The target is small ribosomal subunit protein uS7 from Alphaproteobacteria.

Target sequence: MSRRHKVLAREIIPDPKFSDFVVAKFMNAIMLHGKKSVAEKIVYDSFELIQKKVKQDPVVLFHQAIYHVGPYIEVRSRRIGGATYQVPGEVRQERRQALAIRWLIEASRKRNETTMIARLSSEIIDAANNRGVAVKKREDAHKVADANRAFSHYRW

Starting nanobody, numbered sequentially like the target: QVQLQESGGGLVQPGGSLTLSCAASGYTFRKNPMGWFRQAPGKENEGVAAIYIGSGDTTYADSVKGRFTISRDNAKDTVYLRMNSLKPEDTAIYYCASIYFGKEPEDSKLYWGQGTQVTVSS

All structures and binding outcomes here come from computation, and none has been measured.

What happens with arginine in place of Pro33, in the binder's CDR1? The variant ranks higher and becomes the parent sequence. Proline only rests against target Phe151. Arginine keeps that contact and hydrogen-bonds to target Asn148, Ser152 and the Phe151 backbone, so its long reach and donor groups probably suit this helix end.

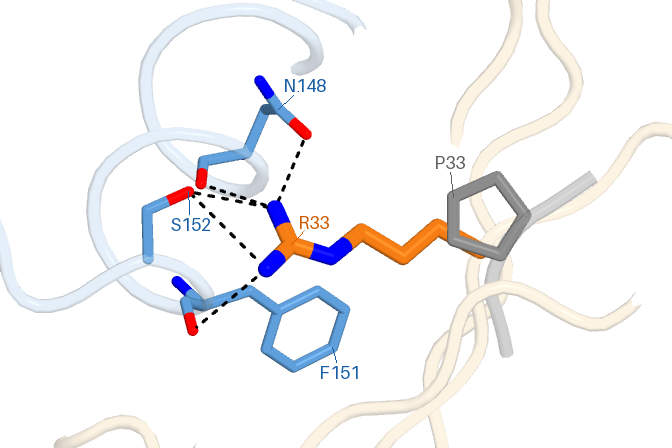
Arginine in place of Pro33 near target Asn148, Phe151 and Ser152, with the old side chain gray, the new one orange and target residues blue. The close-ups each come from a single predicted structure, whose polar contacts are dashed; only those that persist from model to model count as bonds in the text.

How does the binder fare with leucine in place of Phe101 and threonine in place of Ser108, both in CDR3? These mutations are predicted to stabilize the complex and are kept. Leucine trades phenylalanine's contacts with target Val75, Gln86 and Asn148 for Ser77, while threonine only grazes target Val75 and Val144. Binder Tyr52 and Ile99 gain contacts with target Gln86, which may offset the losses, but neither mutation can be credited alone.

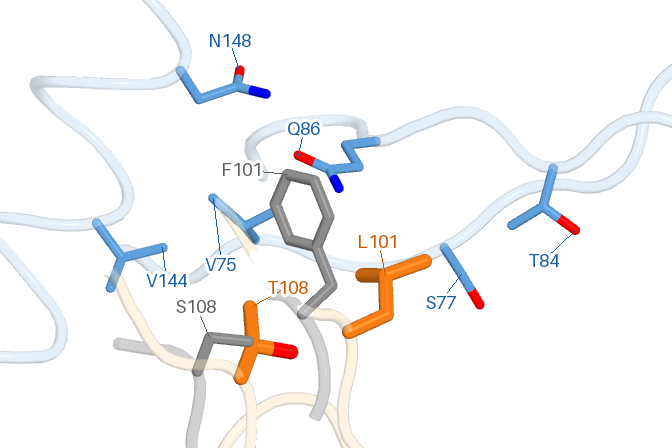
Leucine at 101 and threonine at 108, with target Val75, Ser77, Gln86, Val144 and Asn148.

What about glutamate in place of Asp57 and valine in place of Thr59 in CDR2, with isoleucine in place of Leu110 in CDR3? The variant ranks far lower and is dropped. In the parent sequence, Asp57 hydrogen-bonds to target Tyr85, Thr59 to the target's Phe151 backbone, and Leu110 lies against target Lys143, Val144 and Ala147. Valine lacks threonine's hydroxyl, but no reliable bound structure emerges, leaving the cause uncertain.

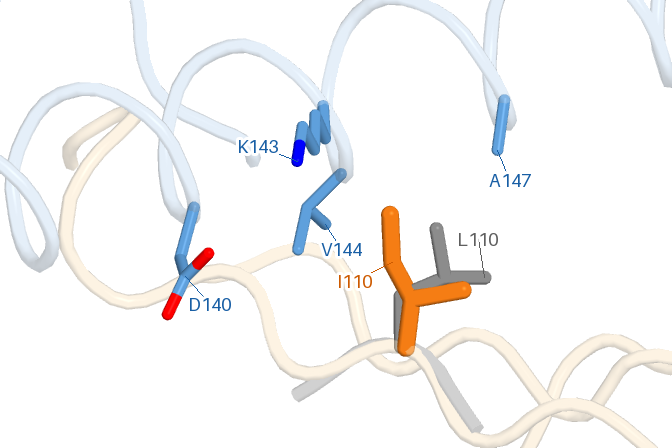
Isoleucine at 110, overlaid on the parent's pose, near target Lys143, Val144 and Ala147.

What follows from valine in place of Ile53 in CDR2, isoleucine in place of Leu101 and serine in place of Thr108? This combination ranks higher and is carried forward. Ile101 spreads across target Val75, Arg76, Ser77 and Gln86, where leucine reached only Ser77, suggesting a closer fit to these strands. The restored Ser108 sits against target Val144, and binder Glu104 gains salt bridges to target Arg95 and Arg102. Position 53 makes no lasting contact either way, and no mutation's share is isolated.

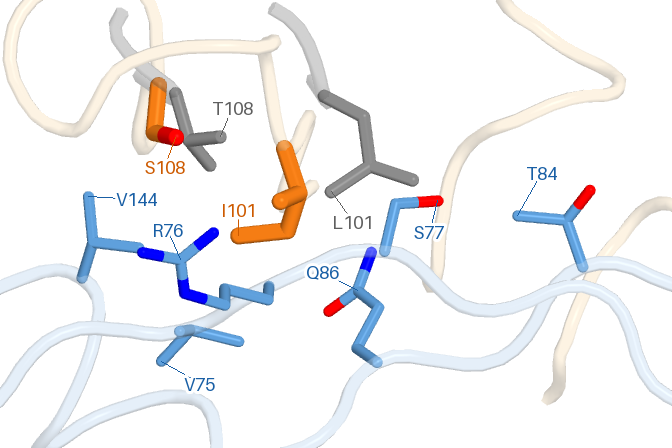
Isoleucine at 101 and serine at 108, with target Val75, Arg76, Ser77, Gln86 and Val144.

What does serine in place of Glu104 do in CDR3? It is predicted to destabilize the complex and is not kept. Glutamate pairs with target Arg95 and Arg102, whereas short, neutral serine has no consistent partner. The lost charge pairing is the likely cost.

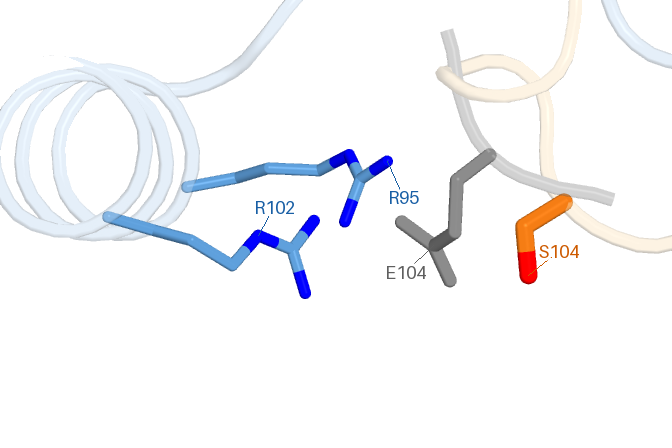
Serine in place of Glu104, with target Arg95 and Arg102.

How does arginine in place of Tyr52, in CDR2, compare? It ranks far below the parent sequence, which stays. Tyrosine lies against target Tyr85 and Gln86 and hydrogen-bonds to the Gln86 backbone. Arginine offers only a hydrogen bond to Gln86, and binder Asp57 also loses target Tyr85. New CDR3 contacts with target Arg76 and Ser77 apparently cannot make up for this.

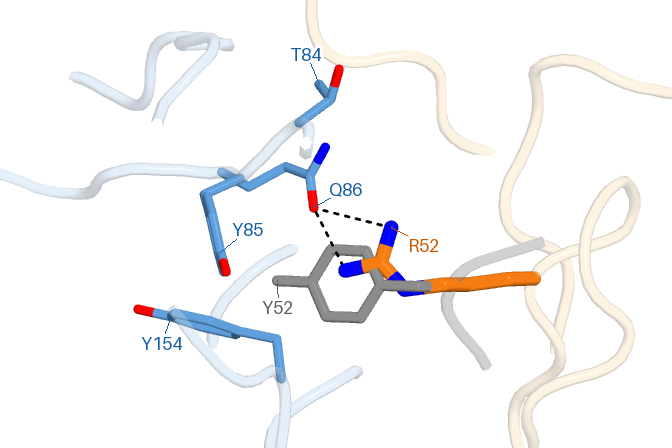
Arginine in place of Tyr52, with target Thr84, Tyr85 and Gln86.

What comes of arginine in place of Ser55 in CDR2 and glutamate in place of Pro105 in CDR3? The pair is predicted to destabilize the complex greatly and is discarded. Arginine reaches target Thr84 and Tyr85, at a site serine only skims. Glutamate contacts target Val75, Arg76 and Ser77, giving up proline's seat against Glu74, Leu99 and Trp103. That partly nonpolar pocket may matter more than the added hydrogen bonds, though either mutation could be responsible.

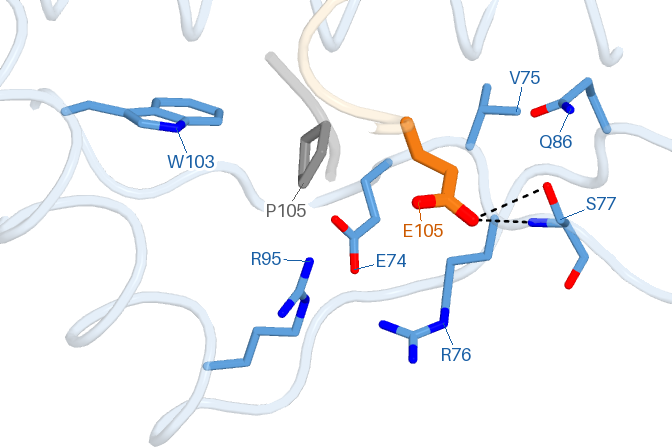
Glutamate in place of Pro105, with target Glu74, Val75, Arg76, Ser77 and Trp103.

Where does the binder rank with alanine in place of Gly35 in CDR1, glycine in place of Ile101 and valine in place of Glu106 in CDR3? It falls far lower, so the parent sequence stands. Alanine adds contact with target Phe151, but glycine retains only a backbone hydrogen bond to target Gln86. Valine still touches target Trp103 and avoids a like charge, the target's own Glu106, yet forfeits the hydrogen bond to Trp103 and the salt bridge to Arg102. Either CDR3 loss could contribute.

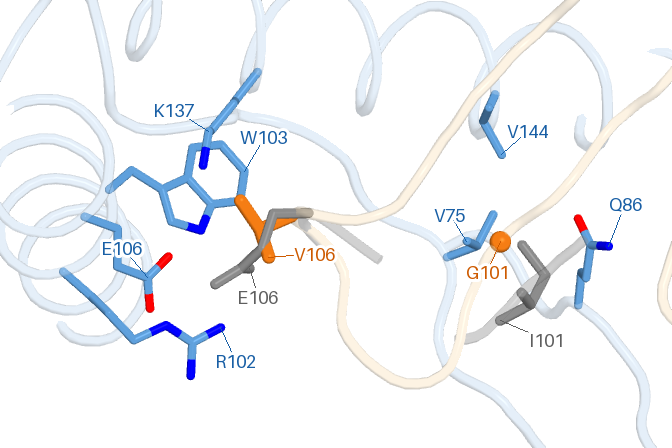
Glycine at 101 and valine at 106, with target Val75, Gln86, Arg102, Trp103 and Lys137.

What is the effect of valine in place of Lys109, in CDR3? The variant ranks far lower, yields no dependable bound structure and is set aside. Lysine merely brushes target Val144, so contacts do not explain the result. An altered loop shape is one possibility.

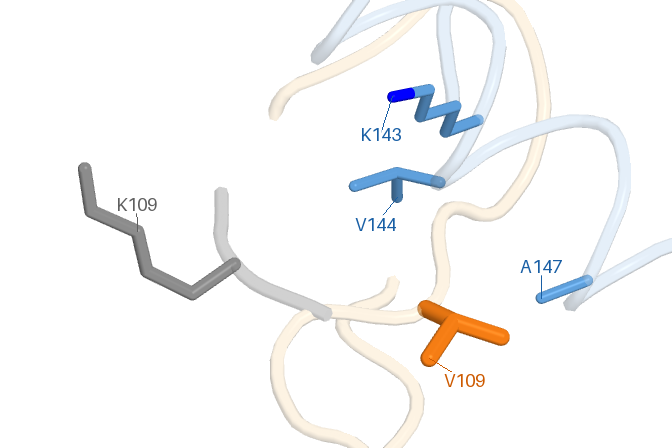
Valine in place of Lys109, overlaid on the parent's pose, near target Lys143, Val144 and Ala147.

And glutamate in place of Tyr52? This mutation is predicted to destabilize the complex severely and is not adopted. Like arginine, glutamate hydrogen-bonds to target Gln86 but loses the packing on Tyr85, and binder Arg33 also lets go of target Ser152. Since both charges fare poorly, the missing aromatic ring is a plausible common cause.

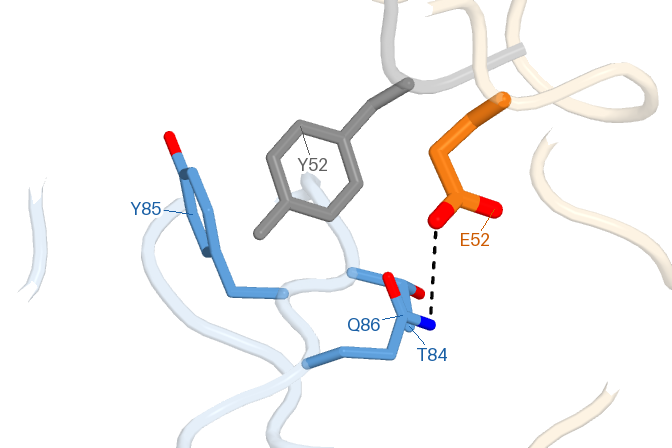
Glutamate in place of Tyr52, with target Thr84, Tyr85 and Gln86.

What results from threonine in place of Gly35, leucine in place of Tyr52 and asparagine in place of Ser55? The ranking drops a long way, and none is kept. Threonine presses on target Phe151, while asparagine finds no regular partner. Leucine meets target Trp156 instead of Tyr85 and Gln86, hinting that hydrophobicity alone cannot replace tyrosine, although the other mutations cloud that reading.

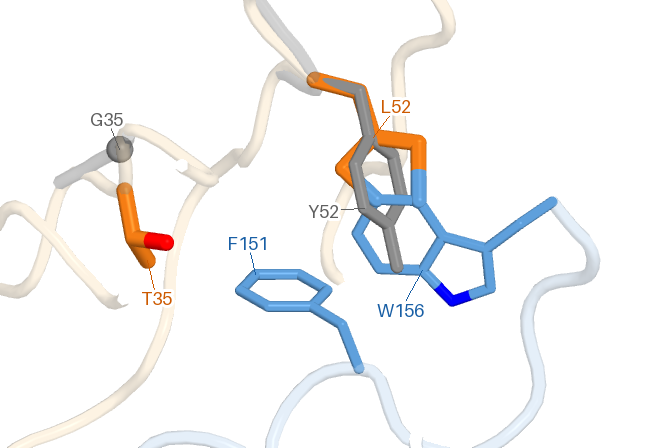
Leucine at 52 and threonine at 35 near target Phe151 and Trp156, with the parent overlaid on the new pose.

How about serine in place of Asp57, aspartate in place of Lys103 in CDR3 and tyrosine in place of Glu104? Together they are predicted to destabilize the complex greatly, and the parent sequence remains. Serine still touches target Tyr85 but loses aspartate's hydrogen bond, and tyrosine gives up the salt bridges to target Arg95 and Arg102. Position 103 has no persistent contact before or after. The polar losses may add up.

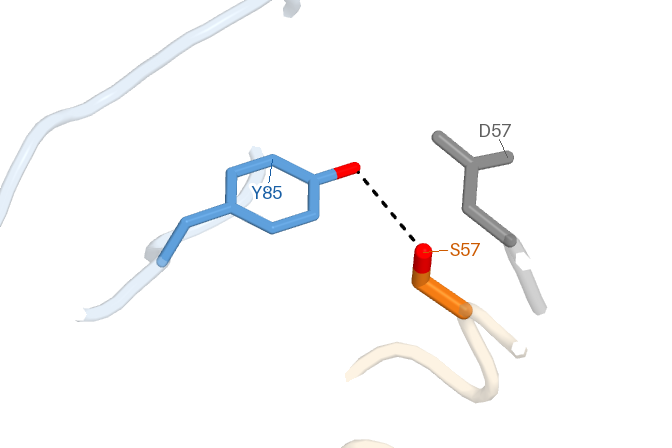
Serine in place of Asp57, with target Tyr85.

What changes with leucine in place of Pro105 and asparagine in place of Ser108? The variant ranks about level with the parent sequence, which is retained. Leucine keeps target Glu74 and Trp103, exchanging Leu99 for Pro71 and Ala141. Asparagine stays on target Val144 and adds a hydrogen bond to the Val75 backbone. These gains may be offset as binder Glu104 loses its salt bridge to target Arg95.

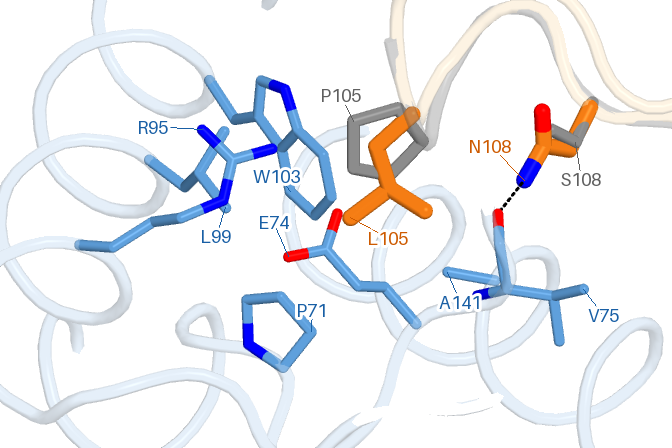
Leucine at 105 and asparagine at 108, with target Pro71, Glu74, Val75, Trp103 and Ala141.

What happens with asparagine in place of Tyr52 and glutamine in place of Glu104? The pair ranks much lower and is left behind. Asparagine hydrogen-bonds to the target's Thr84 backbone but leaves Tyr85 and Gln86, and binder Ile99 loses target Gln86 too. Glutamine reaches target Arg95 and Arg102 through neutral hydrogen bonds, generally weaker than charged ones. Both mutations may share the cost.

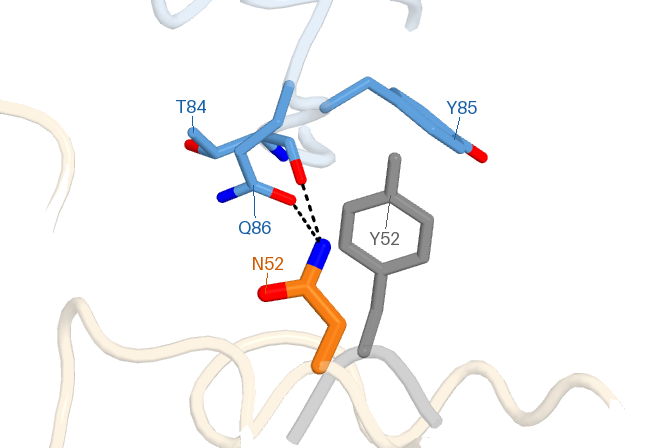
Asparagine in place of Tyr52, with target Thr84, Tyr85 and Gln86.

How does the binder do with glutamine in place of Arg33 and glutamate in place of Tyr52? These mutations are predicted to destabilize the complex and are not kept. Glutamine hydrogen-bonds to target Asn148 but loses arginine's contacts with Gln86, Phe151 and Ser152. Glutamate now packs on target Tyr85 and leaves Gln86. The drop is smaller than with glutamate alone, a difference the contacts do not clearly explain.

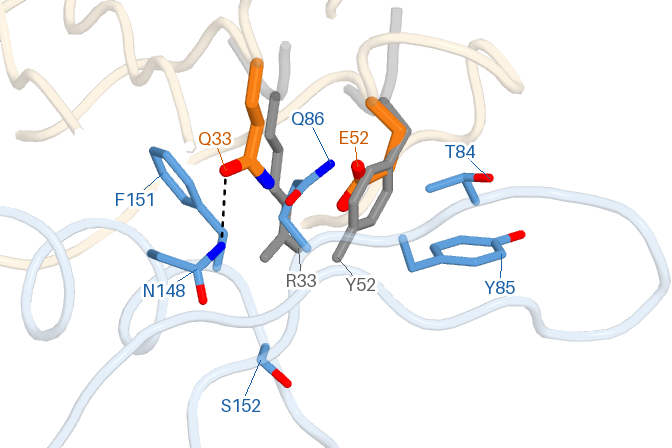
Glutamine at 33 and glutamate at 52, with target Tyr85, Gln86, Asn148, Phe151 and Ser152.

The best design overall is the standing parent sequence, with arginine in place of Pro33, valine in place of Ile53 and isoleucine in place of Phe101. It ranks far higher than the starting nanobody, and its interface is predicted with confidence.

Final sequence: QVQLQESGGGLVQPGGSLTLSCAASGYTFRKNRMGWFRQAPGKENEGVAAIYVGSGDTTYADSVKGRFTISRDNAKDTVYLRMNSLKPEDTAIYYCASIYIGKEPEDSKLYWGQGTQVTVSS

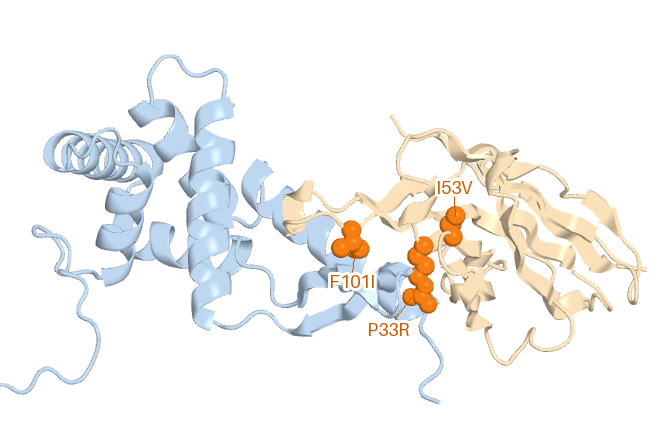
The final complex, with the target pale blue, the binder pale orange and side chains that differ from the start as orange spheres.

The predictions favor a binder that covers the target's Phe151 helix end, the strands bearing Val75 and Tyr85, and the helix bearing Arg95 and Arg102. Single mutations give the clearest support to arginine at binder position 33 for hydrogen bonds around target Phe151 and Ser152, tyrosine at 52 against target Tyr85 and Gln86, and glutamate at 104 facing the two target arginines.

Combined mutations suggest keeping a branched hydrophobic residue at binder position 101, a nonpolar one at 105, Asp57 and Thr59 for their hydrogen bonds, and Glu106 beside target Arg102 and Trp103. Binder Phe37, Ile99 and Leu110 supply nonpolar packing around target Ala147, though none is tested alone. The predictions disfavor replacing binder Tyr52 with charged or smaller side chains, removing the charge at 104, and putting valine at 109 despite that position's scant contact.